The target is a heme-binding protein from Acidobacteriota: MLTILTRLALASLVLTGAAFAQDLIPKRVLSLDAAKKIAAAADEHARKNNWNVVIAVLDEGGHLLYLQRMTGVQVGSIEVAMRKAESAFKFKRPTKAFSDAAANRTAILVLPGAMPFEGGLPLSIGNDVIGAIGVSGVTAEQDGMIAQAGAEALAKMVR

The starting design is a 64-residue minibinder: EESEEEEEEEEREEIREIVAKFLKETDPDAADEVVFYQDENGFFHAFPRAESEEEAEEIVKSLQ

Backbone model:
Amino acid sequence: MLTILTRLALASLVLTGAAFAQDLIPKRVLSLDAAKKIAAAADEHARKNNWNVVIAVLDEGGHLLYLQRMTGVQVGSIEVAMRKAESAFKFKRPTKAFSDAAANRTAILVLPGAMPFEGGLPLSIGNDVIGAIGVSGVTAEQDGMIAQAGAEALAKMVR
Amino acid sequence: EESEEEEEEEEREEIREIVAKFLKETDPDAADEVVFYQDENGFFHAFPRAESEEEAEEIVKSLQ
């Protein structure tokens, strides 16, 4: 008798506990499998064009979640891909924005953590940045196209 | 031949060092736990949060 009422009270408290979680903001985060699917979409776009690249995906804290290097890509592209993703995450904007701004403001080149080369994009749900993608290995514009293919894969997951 | 294999192994080691150095700077807890996997195409994969090479291999194979 009392056990049933106690269990119902606990279940009710859990439900009302979820309601008071307005002080705590729920967030969706990328799983490792989601990061791989994002990278696979970028990879598919690169391979369709015979572009060899490094692809890096960051999590909701801006930490590396997954990296893929295609055979033959110069090793210098590994850090560049990660830094493009890091820049996009930290500044919540495409790395292209810094490349464009640097054309008129050379001071951008010394902005800590900004990468002034296209190929880095935030991964977002609405206005929430939940990760980032960075691509390096071909021209900056081509890197950007590959990164965009990855970002579009995330958009399909949330529909 | 053996010279090519030595160059390929040196390159793989260099790749691991670049990723590990980045992780030591940005996510130190992951730097000691990162799993590397080279697939059948020679593509190099890094998984800072995977628990084993077996998990990393399964993920790569499931999406190819």

The site centers on a target strand, L65 to R69, which pairs with binder strand 2. Binder helix 1 lies against target L64, I78 and M82, while helix 3 meets target L32, K36 and K37. All structures and outcomes here are computed predictions, with no binding measured. Each variant is built from the working design, the best so far.

## E14R/F47Y/A50E

The predicted outcome for E14R/F47Y/A50E, against the working design, is a large loss. Binder F47 on strand 2 originally rests against target L32 and Y66, while binder E14 and A50 only graze the site. The variant cannot be placed reliably, leaving the cause open.

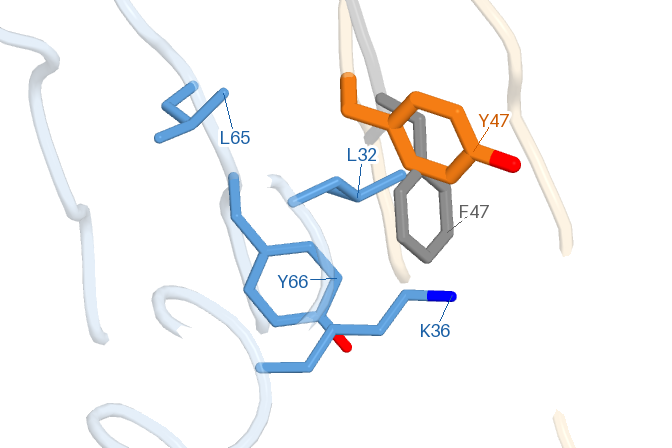
F47Y is shown with the old side chain in gray, the new in orange, and target L32, K36, L65 and Y66 in blue. Only one of the repeated predictions is pictured each time, with dashes for its possible hydrogen bonds; the text follows the consensus of the predictions, so the two can differ.

## F43Y

Taken on its own, F43Y appears binding-neutral in the model. On strand 2, tyrosine keeps the packing against target Q68 and M70 and adds a hydrogen bond to target D43, perhaps offsetting lost contacts with target R47 and T71.

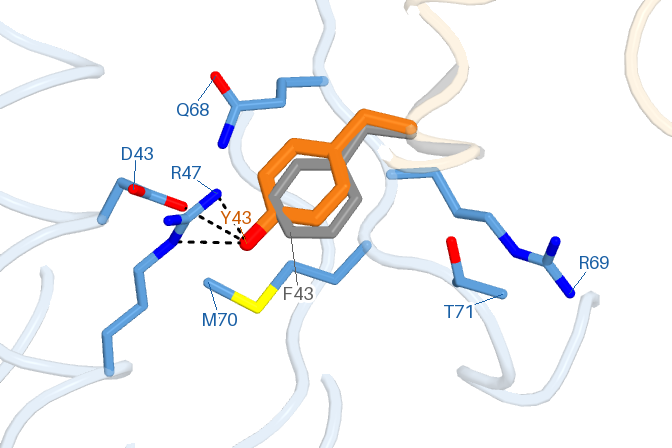
F43Y is shown with target D43, R47, Q68 and M70.

## E14L

Under E14L, the interface is predicted to become neither stronger nor weaker. Leucine on helix 1 settles against target V75, which glutamate only brushes, but this hydrophobic contact seems to add little.

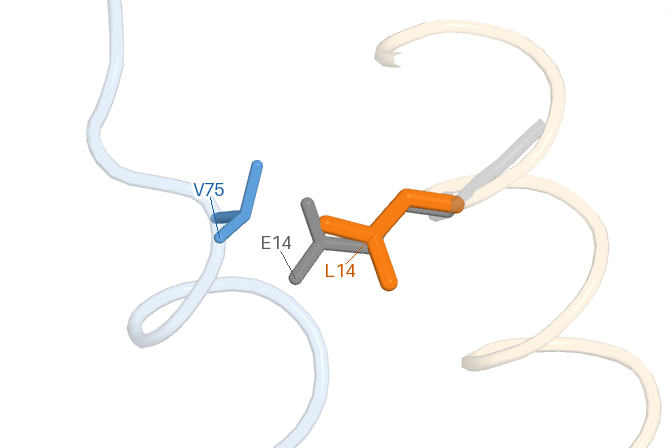
E14L is shown beside target V75.

## F43Y/A46S/F47R

For F43Y/A46S/F47R, the computed outcome is a large loss. No dependable placement emerges for these strand 2 replacements. Since F43Y alone is tolerated, suspicion falls on serine where the backbone pairs with target L67, or arginine where a ring lay against target L32 and Y66.

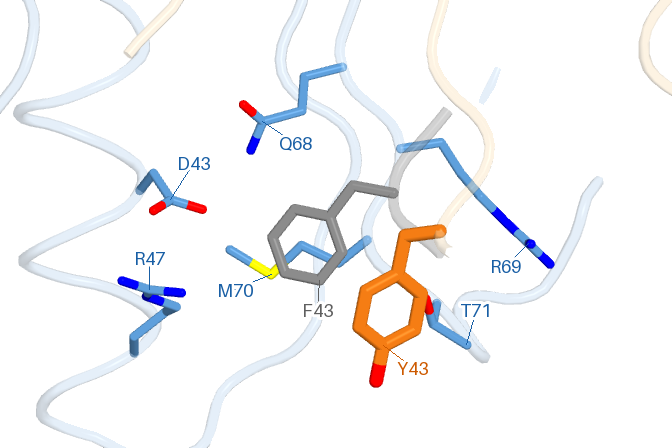
F43Y, with the variant overlaid on the earlier pose, is shown near target D43, Q68 and M70.

## F43T

By itself, F43T appears neutral for predicted binding. Threonine trades the ring's packing for a hydrogen bond to target R47. Binder A46 gains packing against target L67, while binder H45 loses it against target Q68. Position 43 apparently needs no aromatic ring.

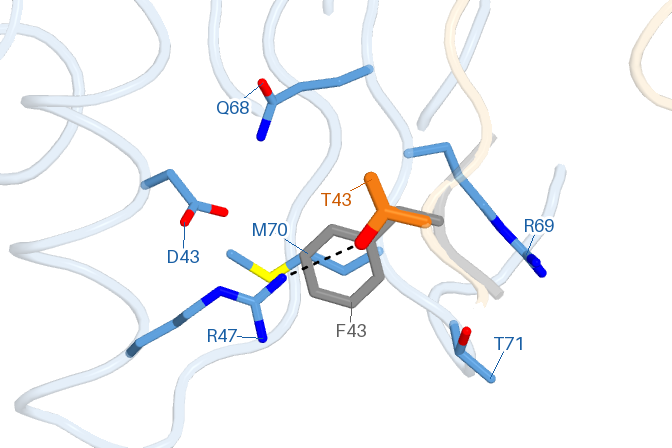
F43T is shown with target R47, Q68 and M70.

## F43L/H45S/A50E

Under F43L/H45S/A50E, the interface is expected to weaken. Leucine and serine pair through their backbones with target R69 and L67, but the former side-chain contacts disappear, including histidine's hydrogen bond to target Y66. The loop glutamate finds no steady partner. Backbone pairing may not make up for those losses.

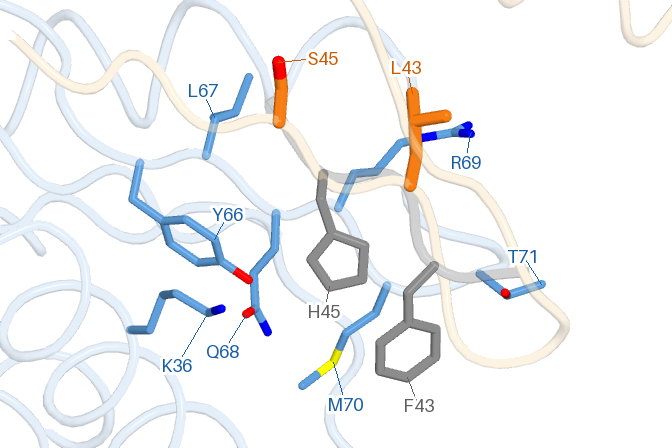
F43L/H45S is shown with target Y66, L67, Q68 and R69.

## T26L

Relative to the working design, T26L gives a large predicted loss. At the end of helix 1, threonine's backbone hydrogen bond to target H63 gives way to leucine packing against target E86. Binder P48 also loses target L65 as binder F44 gains packing against target R69, suggesting a shifted fit.

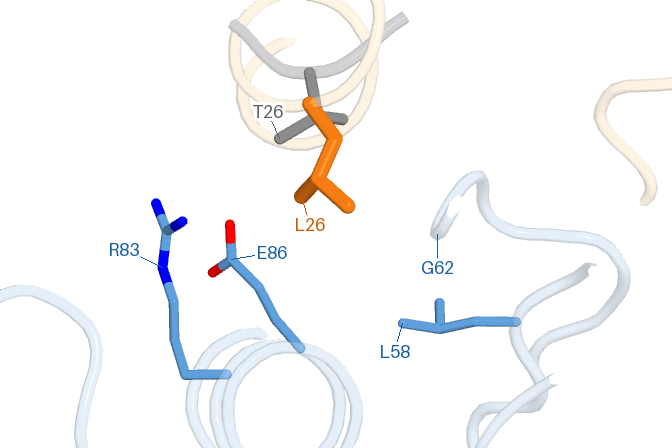
T26L is shown with target L58, G62, R83 and E86.

## E14A/F43H/F47A

Taken together, E14A/F43H/F47A appears to disfavor binding strongly in the model. Binder A14 has no steady contact, and binder H43 still reaches target M70 and T71 but not R47 or Q68. Binder A47 keeps target L32 but loses Y66. The missing ring at 47 is a plausible cause, though not isolated.

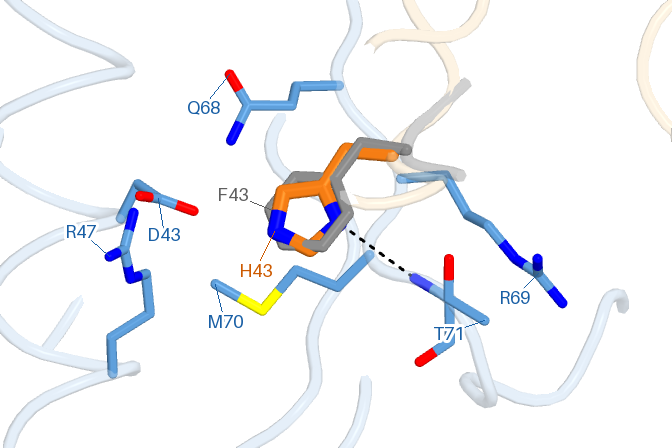
F43H is shown with target Q68, M70 and T71.

## I59M

Under I59M, the modelled interface stays about as strong. Methionine on helix 3 retains target L32 and K36, adding packing against target D33 and a backbone hydrogen bond to K36. These additions bring no evident benefit.

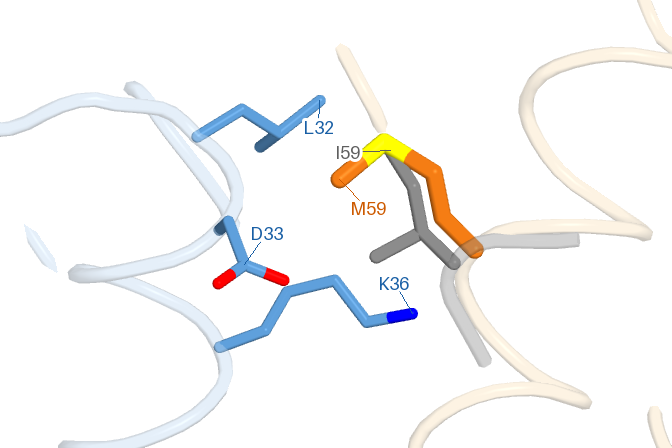
I59M is shown with target L32, D33 and K36.

## A46W

The computed result for A46W is a large loss. Tryptophan preserves strand pairing with target L67 and reaches target L64 and L65. Despite some new contacts elsewhere, binder P48 loses target L64, and binder I59 loses target L32 and K36. The bulky ring probably displaces neighboring packing.

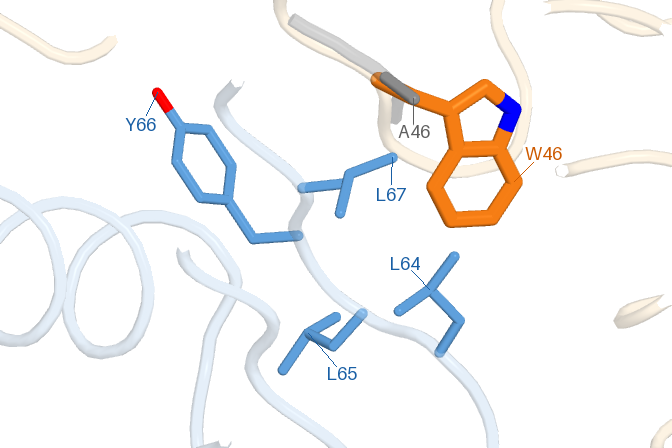
A46W is shown with target L64, L65, Y66 and L67.

## L23R

On its own, L23R appears to disfavor predicted binding sharply. Leucine on helix 1 lies against target L64, whereas arginine holds no lasting contact, and binder F43 and I59 also lose some packing. A charged group seems ill suited to this hydrophobic spot.

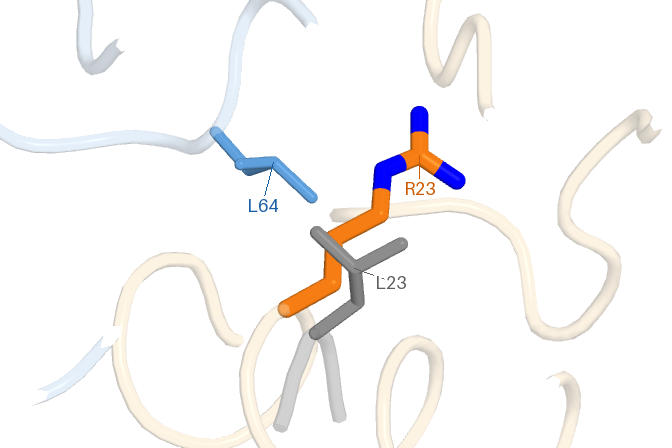
L23R is shown beside target L64.

## E14L/L23T/E25H

Under E14L/L23T/E25H, the interface is predicted to become much weaker, with no reliable bound arrangement. All three lie on helix 1. E14L alone is neutral, so the likelier causes are a shorter side chain facing target L64 and removal of the salt bridge to target R83.

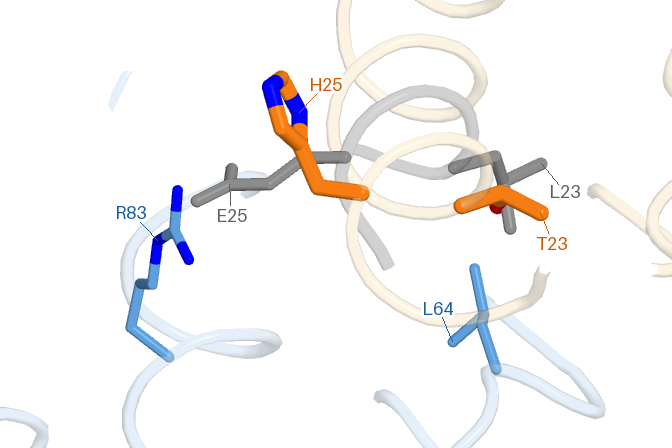
L23T/E25H is shown with target L64 and R83.

## V19I/E25Q/R49E

The modelled outcome for V19I/E25Q/R49E is a large loss. Binder V19 originally skims a hydrophobic patch around target L67 and I78, and loop residue R49 lies near target D59. Losing the salt bridge from binder E25, or bringing an acid near that aspartate, could hurt, but the placement is too uncertain to tell.

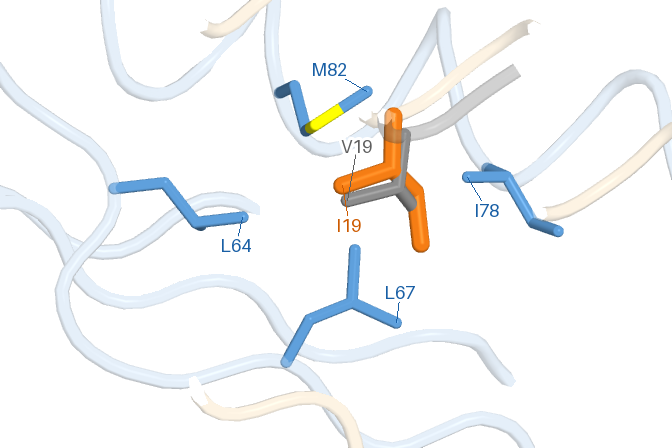
V19I is shown with target L64, L67, I78 and M82.

## V19E/P48S/S62D

As a set, V19E/P48S/S62D appears strongly unfavorable to predicted binding. It introduces acids near that hydrophobic patch and target D33, and removes the proline resting against target L64 and L65. Any could contribute, and no trustworthy complex is available to distinguish them.

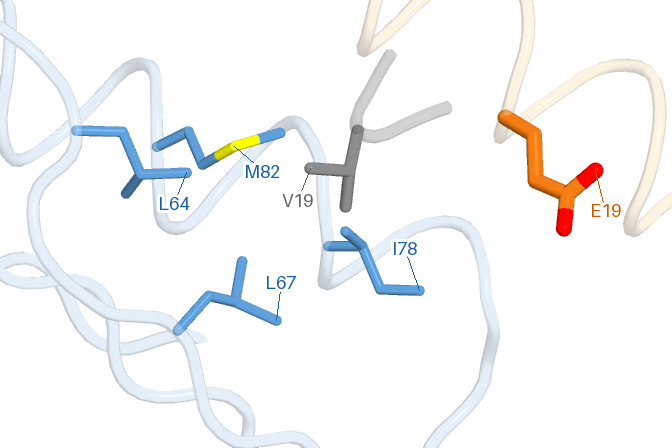
V19E, with the variant overlaid on the earlier pose, is shown near target L64, L67, I78 and M82.

## L63Y

Under L63Y, the interface is predicted to become stronger. Both side chains on helix 3 meet target K36 and K37, so the contacts alone do not explain the gain. A broad ring may cover the lysines' hydrocarbon stems better. L63Y is the first replacement to enter the working design.

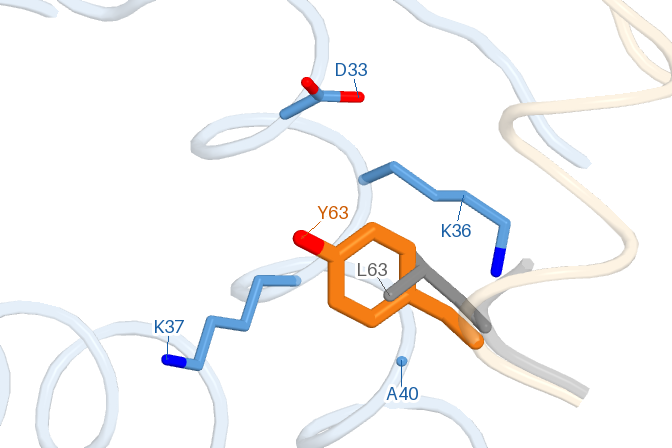
L63Y is shown with target D33, K36, K37 and A40.

## F43D/P48V/R49G

The predicted outcome for F43D/P48V/R49G, against the updated working design, is a gain. Where phenylalanine lay against target Q68 and M70, aspartate keeps M70, forms a salt bridge with target R47, and hydrogen-bonds to target Q68 and the T71 backbone, despite the like charge of target D43 nearby.

Valine retains proline's packing and, having the backbone NH that proline lacks, extends strand pairing to target L65. Glycine gives up arginine's packing against that residue. Binder F47 gains target K36, while binder N41 and G42 lose their bonds to target T71. No single replacement can be credited, and all three are carried forward.

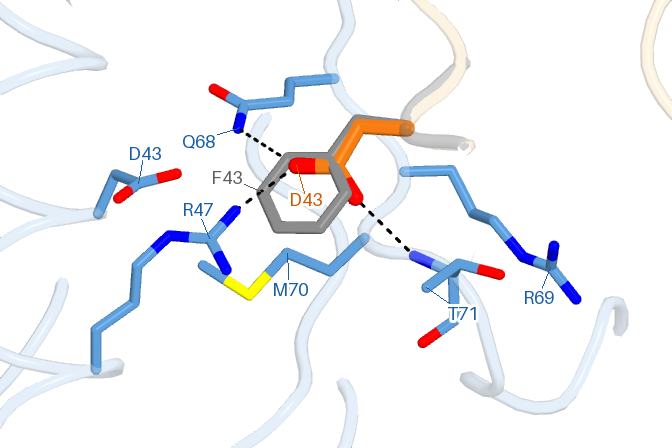
F43D is shown with target D43, R47, Q68, M70 and T71.

## D27A/D43Q/F44A

Taken together, D27A/D43Q/F44A appears to disfavor binding in the model. The alanines keep their respective contacts with target H63 and R69, but glutamine loses the salt bridge to target R47. Binder E11 also loses its bridge to target R69, and binder T26 its bond to target H63. These polar losses may outweigh new packing along helix 1.

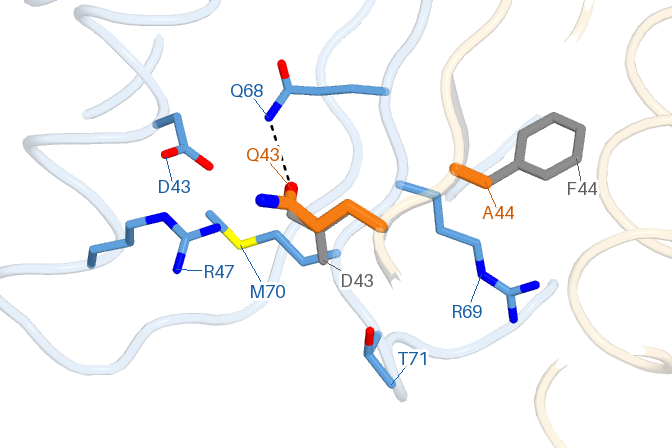
D43Q/F44A is shown with target R47, Q68, R69 and M70.

## F22Y/A50P/E58R

Under F22Y/A50P/E58R, the interface is expected to weaken. Tyrosine on helix 1 adds a hydrogen bond to target E86, the loop proline meets target L32, and arginine on helix 3 forms a salt bridge with target D33. These added contacts leave the loss unexplained.

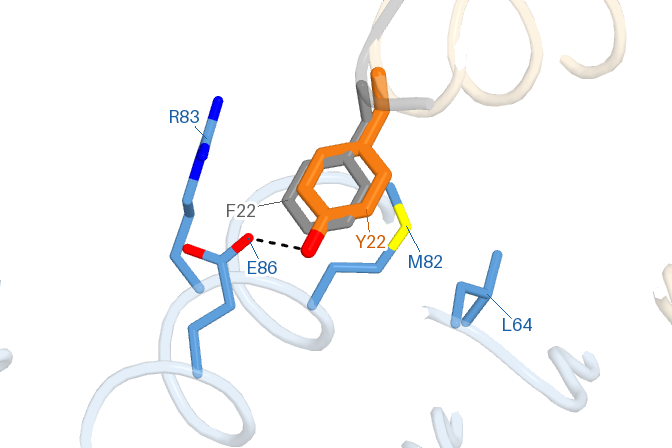
F22Y is shown with target L64, M82, R83 and E86.

## F22Y

For F22Y alone, the computed outcome is a wash. The ring stays against target M82 and R83, exchanging packing against target E86 for a hydrogen bond. The preceding loss therefore probably involves A50P, E58R or the combination.

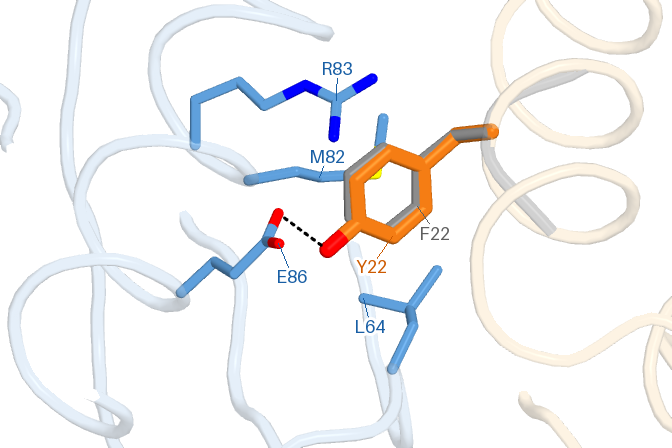
F22Y is shown beside target M82, R83 and E86.

## What the target favors

The best design overall carries F43D/P48V/R49G/L63Y and has a confidently predicted interface: EESEEEEEEEEREEIREIVAKFLKETDPDAADEVVFYQDENGDFHAFVGAESEEEAEEIVKSYQ

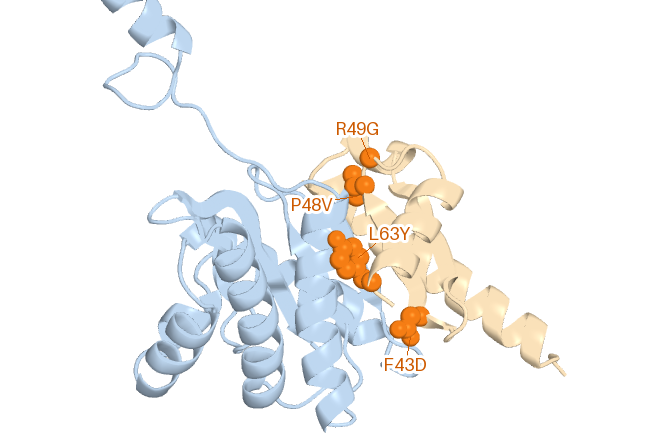
The final complex is shown with the target in pale blue, the binder in pale orange, and side chains that differ from the start as orange spheres.

The predictions favor a binder strand paired through positions 44, 46 and 48 with target R69, L67 and L65. Its side chains in the best design are histidine at 45 and phenylalanine at 47 against target Y66, a small residue at 46, and valine at 48. Position 43 accepts aromatic or polar residues, with aspartate facing target R47 favored in combination with P48V/R49G.

On the binder's helices, the predictions support hydrophobic L23 against target L64, T26 beside target H63, a ring at 22 over target M82, and tyrosine at 63 across target K36 and K37. The salt bridge from binder E25 to target R83 seems worth keeping, although no variant isolates it.

They disfavor bulk at binder position 46, arginine at 23 and leucine at 26, and every combination replacing binder V19 or F47 fares much worse. Extra contacts, as at positions 14 and 59, do not by themselves ensure stronger predicted binding.